A lone tryptophan, set in a strand among aliphatic side chains, is the most distinctive residue of this site on a bacterial stress-response A/B barrel domain-containing protein. Much of the remaining surface is helical and mixes hydrophobic with polar residues.

The target sequence is: MTGDTMIKHIVMWRLKKIEGKTKVDSGSKIETEINKLPDLIKEIKALEVGINVNPSERASDVVLVSEFESMEKLKQYQDHPEHLKVVALLQPLTEEVRVVDYEL

The binder is a nanobody (VHH), which starts as: EVQLVESGGGLVQAGGSLRLSCAASGFTVSDDFMGWYRQAPGKQRVVVASILLDDPLYYPDSVKGRFTISRDNAKNTVYLQMNSLKPEDTAVYYCAKIGRGIEEKVHWGQGTQVTVSS

Numbering runs sequentially along each chain and follows no antibody scheme. Every structure and outcome here is a computed view of the interface, with nothing measured in a laboratory. Each design makes one substitution in the reference, meaning the best nanobody so far, and is compared with it.

## Design 1: I98V

Q: What happens when I98V removes a single carbon from a CDR3 side chain?

A: The predicted effect is strongly negative. The binder's Ile98 rests against target Ala88, whereas the valine variant cannot be placed reliably on the target. Isoleucine's extra reach may be needed to seat the loop.

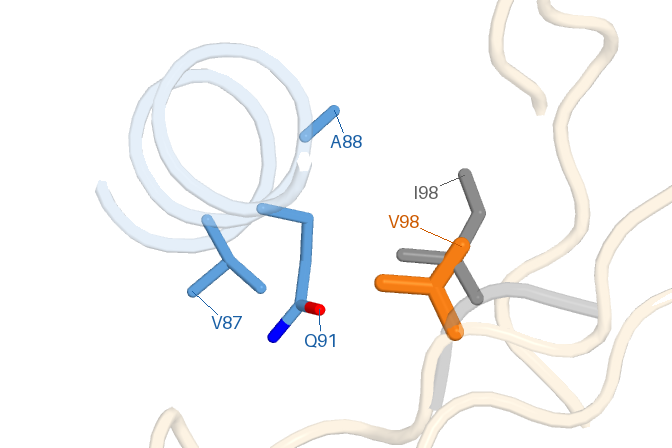
I98V beside target Val87, Ala88 and Gln91, with the old side chain in gray, the new one in orange and target residues in blue. Dashes in these pictures mark polar contacts in a single prediction; the text goes by what most predictions agree on, which may be fewer bonds.

## Design 2: V106A

Q: How does V106A, which trims a side chain late in CDR3, compare?

A: It outperforms the reference in silico and takes its place. Like valine, alanine contacts target Gln91, but it adds a backbone hydrogen bond to that residue, as does binder Glu104. Binder Ile98 also gains contact with Gln91 and binder Leu57 with target Leu84, while binder Ile102 leaves target Val97. A smaller side chain probably lets the loop's backbone approach the glutamine.

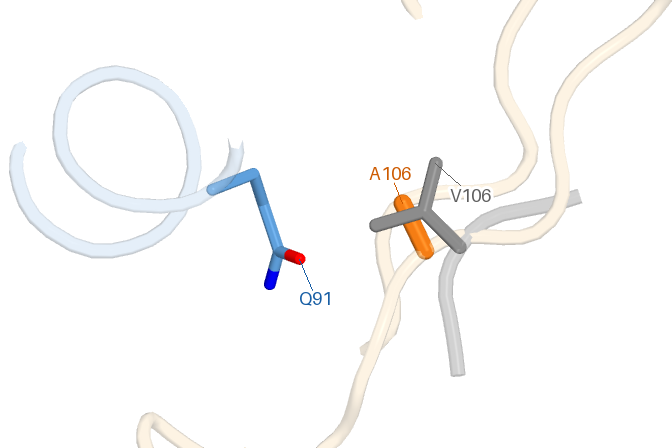
V106A with target Gln91.

## Design 3: E103D

Q: Does it matter if E103D shortens an acidic side chain in CDR3?

A: The substitution is predicted to be tolerated, and the reference stays. Glutamate lies against target Val99, while aspartate only grazes target Val97 and Val99. Binder Leu57 picks up target Pro81, and binder Ile98 loses its packing against target Gln91. The glutamate's contact appears to contribute little.

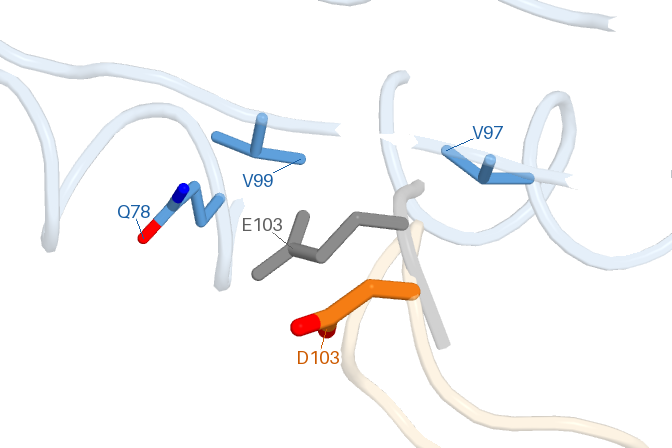
E103D with target Gln78, Val97 and Val99.

## Design 4: Y58L

Q: In CDR2, what follows when Y58L exchanges a ring for a branched chain?

A: The predicted effect is neutral, so tyrosine remains. It spans target Lys85 and Leu89, whereas leucine reaches only Leu89. Partial coverage of this helical patch seems sufficient.

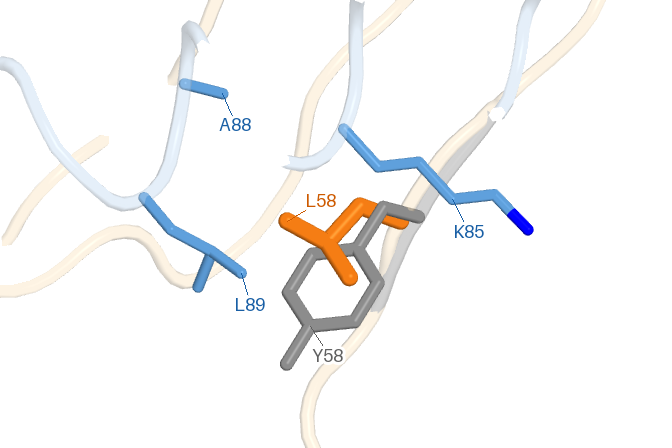
Y58L with target Lys85, Ala88 and Leu89.

## Design 5: G101R

Q: What does G101R do by adding a long, positive side chain to CDR3?

A: It is predicted to stabilize the complex and is carried forward. Glycine scarcely meets target Val87. Arginine lies along target Gln78, hydrogen-bonds to it and forms a salt bridge with target Asp79, while binder Ile102 regains target Val97. Arginine's length and charge plausibly suit this polar part of the site.

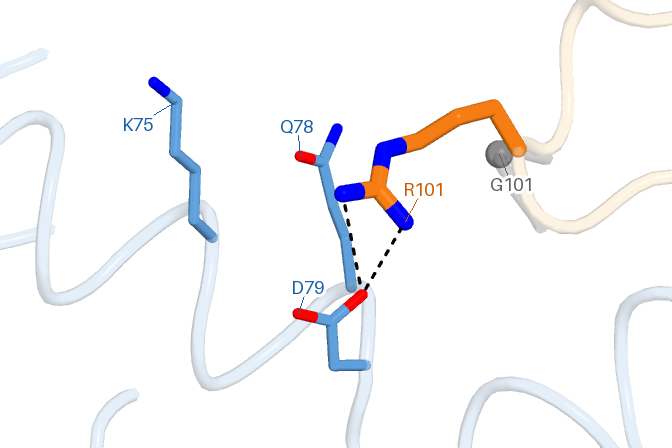
G101R with target Lys75, Gln78 and Asp79.

## Design 6: I98D

Q: How does CDR3 respond to the negative charge brought by I98D?

A: The substitution is predicted to be severely damaging and is dropped. In the reference, Ile98 contacts target Ala88 and Gln91 and has a backbone hydrogen bond to the latter. With aspartate, no dependable arrangement of the complex emerges. Burying a charge is generally costly, and the valine result suggests that size and shape matter too.

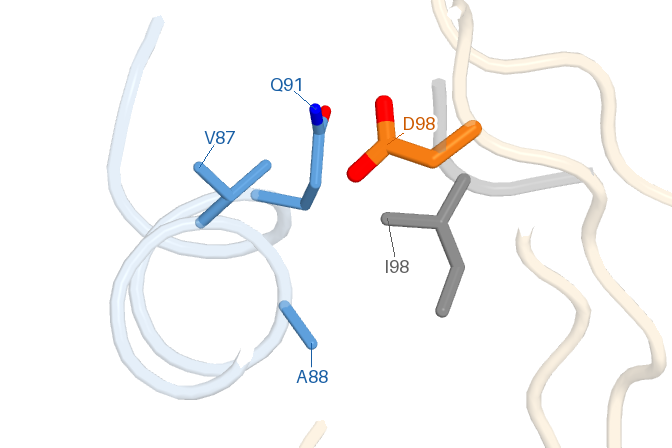
I98D laid onto the reference's pose, with target Val87, Ala88 and Gln91.

## Design 7: R100K

Q: What comes of R100K, a swap between positive residues in CDR3?

A: The design performs about the same in silico, and arginine is kept. Although Arg100 forms a salt bridge with target Asp79 in the starting complex, here it merely brushes target Gln78 and Leu84, as does lysine. Binder Lys105 gains a hydrogen bond to the backbone of target Glu95, without evident benefit.

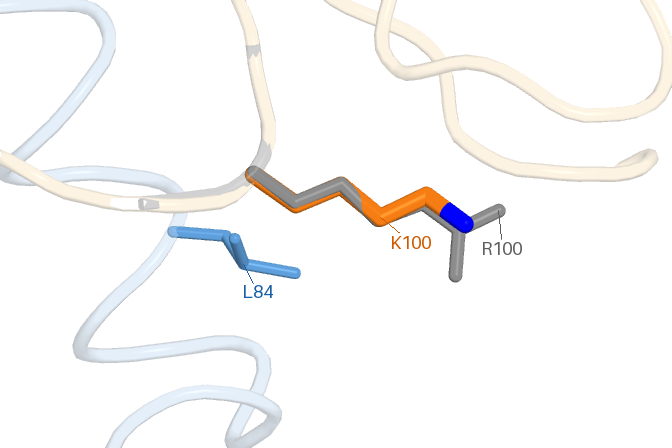
R100K with target Leu84.

## Design 8: A106H

Q: What if A106H places an imidazole ring late in CDR3?

A: The design underperforms in silico by a wide margin, so alanine stays. Histidine still touches target Gln91, but the backbone hydrogen bonds from binder positions 98, 104 and 106 to that residue disappear. As with valine, extra bulk seems to hold the loop away from the glutamine.

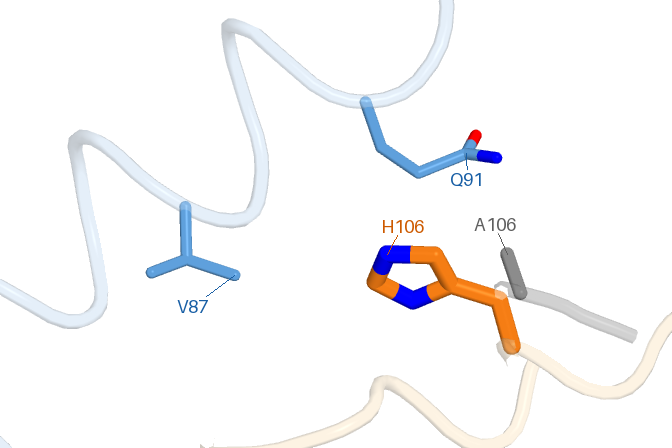
A106H with target Val87 and Gln91.

## Design 9: F33V

Q: Turning to CDR1, how does the smaller side chain of F33V fare?

A: It is predicted to be tolerated, leaving the reference unchanged. Phenylalanine covers target Leu84 and Ala88, and valine retains only Leu84. Binder Ile98 and Trp108 gain contacts with target Val87 and Gln91, respectively, while binder Ile102 loses target Val97. These shifts may offset one another.

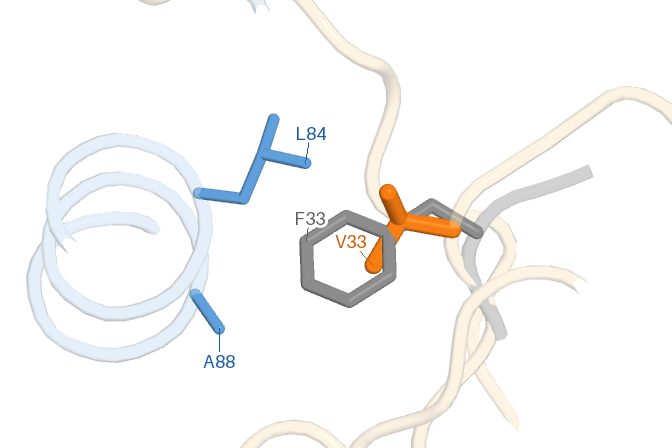
F33V with target Leu84 and Ala88.

## Design 10: F33L

Q: And what about F33L at the same CDR1 position?

A: Little changes in the prediction, and phenylalanine stays. Leucine also keeps target Leu84 and gives up Ala88, this time with no gains elsewhere. A hydrophobic contact with Leu84 may be all this position needs.

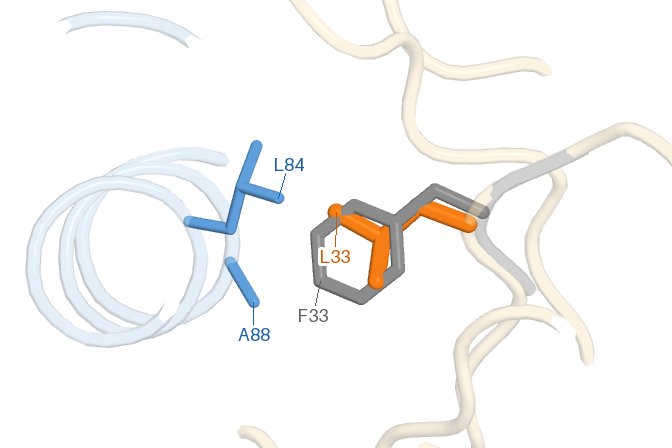
F33L with target Leu84 and Ala88.

## Design 11: I102F

Q: What is the effect of I102F, which puts an aromatic ring in the middle of CDR3?

A: It is predicted to be advantageous, and this design becomes the reference. Isoleucine contacts target Val11, Trp13, Val87 and Val97. Phenylalanine gives up Val97, keeps the others and adds target Ile34, His83, Val86 and Leu90. The ring apparently fills a largely hydrophobic pocket between strands and helices more completely. Nearby, binder Arg100 settles against target Leu84 and binder Glu103 against target Val97.

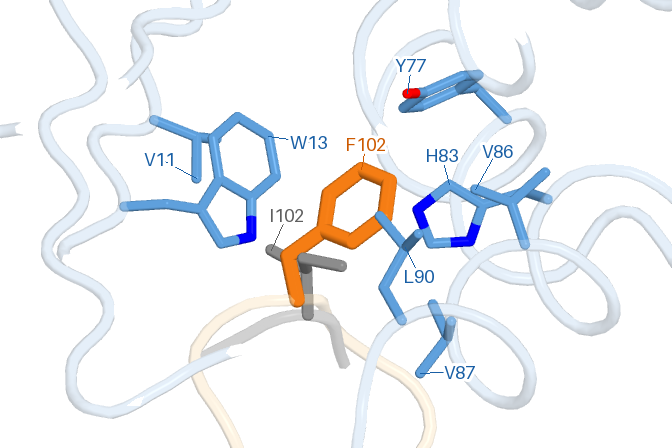
I102F with target Val11, Trp13, Tyr77, His83, Val86, Val87 and Leu90.

## Design 12: F102L

Q: How does F102L, with a different aliphatic shape at this CDR3 position, compare?

A: The predicted effect is negative, and phenylalanine is retained. Leucine keeps target Trp13, His83 and Val87 but loses Val11, Ile34, Val86 and Leu90. Like isoleucine, it probably leaves part of the pocket empty.

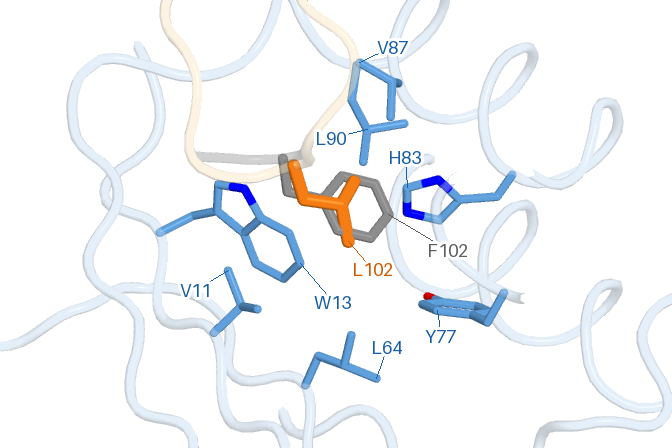
F102L with target Val11, Trp13, Leu64, Tyr77, His83, Val87 and Leu90.

## Design 13: G99Q

Q: What happens when G99Q gives a CDR3 glycine a polar side chain?

A: This is predicted to destabilize the complex, so glycine remains. Either residue only skims target Val87, and the differences lie elsewhere. Binder Ile98 loses its backbone hydrogen bond to target Gln91, and binder Phe102 loses target Ile34. In CDR2, Leu57 moves from target Leu84 to Pro81 and Lys85, while binder Leu52 takes over Leu84. Glycine may permit a loop shape that glutamine disturbs.

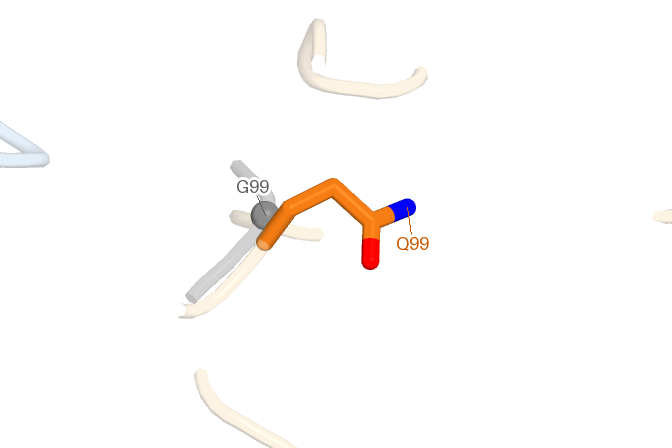
G99Q in close-up, with no target residue near enough to be drawn.

## Design 14: Y58I

Q: Back in CDR2, what does Y58I do with its beta-branched side chain?

A: It roughly matches the reference in silico and is not adopted. Of tyrosine's target partners, isoleucine keeps Lys85 and loses Leu89, the reverse of leucine. Neither contact seems essential by itself.

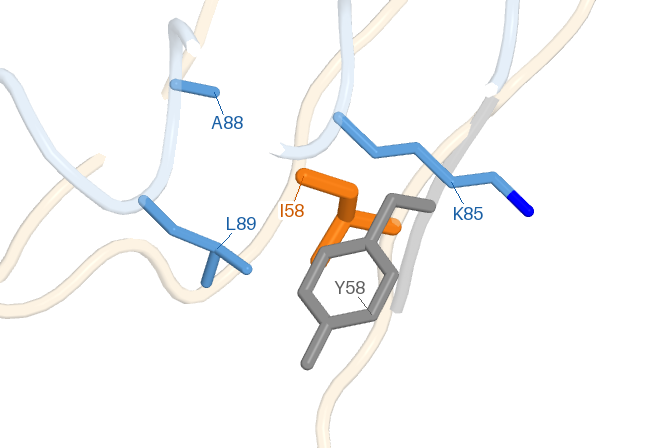
Y58I with target Lys85, Ala88 and Leu89.

## Design 15: F102Y

Q: What results when F102Y adds a hydroxyl to the ring in CDR3?

A: The design underperforms in silico, and the reference holds. Tyrosine hydrogen-bonds to target Tyr77 and retains target Val11, Trp13, His83, Val87 and Leu90, but loses Ile34 and Val86. The new bond presumably does not repay the poorer packing and the cost of burying a polar group.

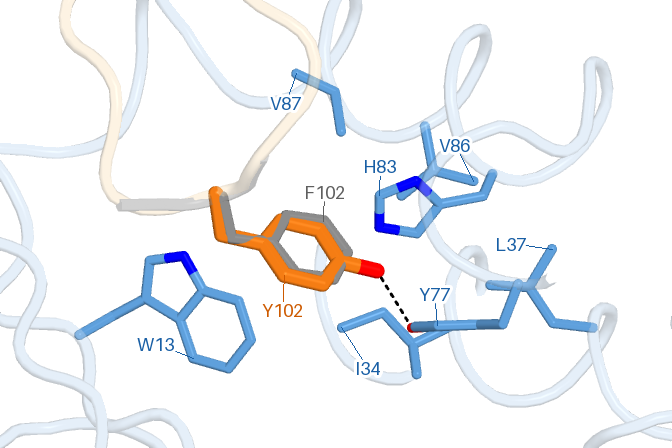
F102Y with target Trp13, Ile34, Leu37, Tyr77, His83, Val86 and Val87.

## Design 16: Y58F

Q: And when Y58F takes a hydroxyl off the ring in CDR2?

A: No appreciable effect is predicted, so tyrosine stays. Both rings lie against target Lys85 and Leu89, although binder Glu103 slips off target Val97 in the variant. The hydroxyl looks dispensable.

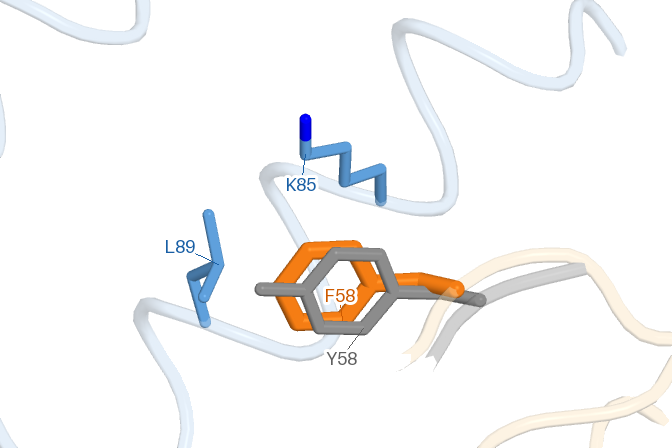
Y58F with target Lys85 and Leu89.

## Design 17: E104T

Q: How does E104T, which brings a short, uncharged side chain into CDR3, turn out?

A: It is predicted to be damaging and is set aside. Threonine preserves the backbone hydrogen bond that glutamate makes to target Gln91, but binder Ala106 loses its own. The side chain may act indirectly, through the shape of the loop.

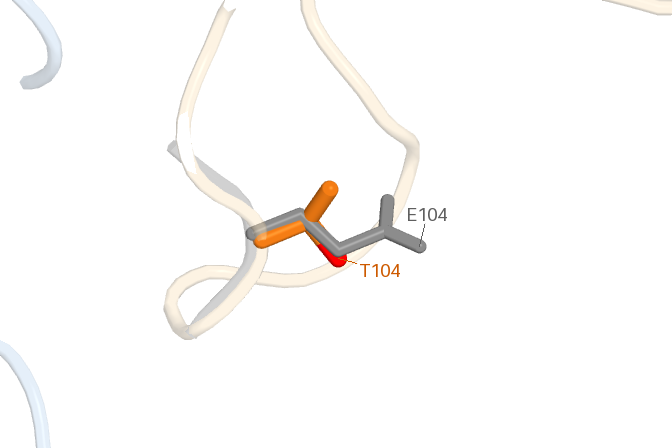
E104T in close-up, with no target residue within drawing range.

## Design 18: E104S

Q: What about E104S, the unbranched counterpart?

A: Here too the predicted effect is negative, and glutamate is kept. Position 104 holds its backbone bond to target Gln91, while that of binder Ala106 is again lost. Branching alone therefore seems an unlikely cause, and the contacts do not reveal why glutamate supports the neighboring bond.

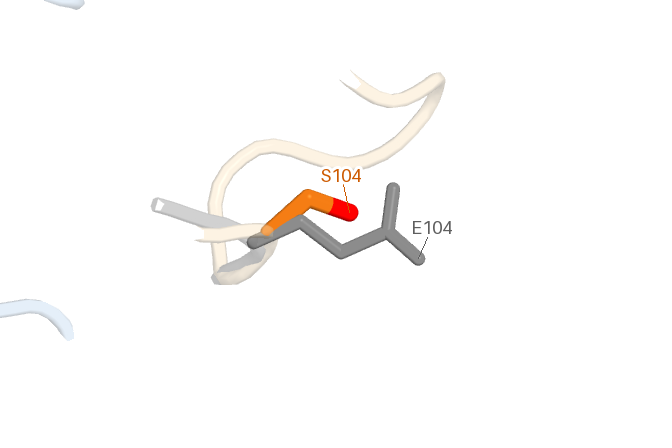
E104S in close-up, with no target residue close enough to appear.

## What the target wants from a binder

The best design overall is design 11, which carries V106A, G101R and I102F and far outperforms the starting nanobody in silico.

Its sequence is: EVQLVESGGGLVQAGGSLRLSCAASGFTVSDDFMGWYRQAPGKQRVVVASILLDDPLYYPDSVKGRFTISRDNAKNTVYLQMNSLKPEDTAVYYCAKIGRRFEEKAHWGQGTQVTVSS

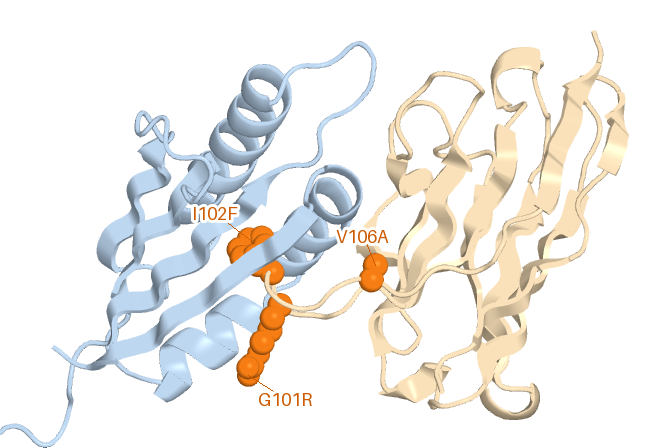
The whole final complex, with the target in pale blue, the binder in pale orange and side chains that differ from the start as orange spheres.

The predictions favor an interface carried by CDR3. At binder position 102 they favor phenylalanine, which fits the pocket around target Trp13, over smaller aliphatic residues or the more polar tyrosine. Position 98 calls for isoleucine against target Ala88 and Gln91. At position 101, arginine is preferred to glycine and reaches target Gln78, although its salt bridge to target Asp79 is absent from the final model.

Target Gln91 appears to anchor the loop through backbone hydrogen bonds from binder positions 98, 104 and 106. The modelled network does best with a small alanine at binder position 106, glycine at 99 and glutamate at 104. There is more freedom at binder positions 33 and 58, which accept the hydrophobic alternatives tried, and at 100 and 103, which accept swaps that preserve charge.

Above all, the predictions argue against shortening or charging the binder's Ile98 and against crowding its position 106. They also disfavor loosening the fit around target Trp13 or disturbing the loop's backbone bonds to target Gln91, even through side chains that hardly meet the target.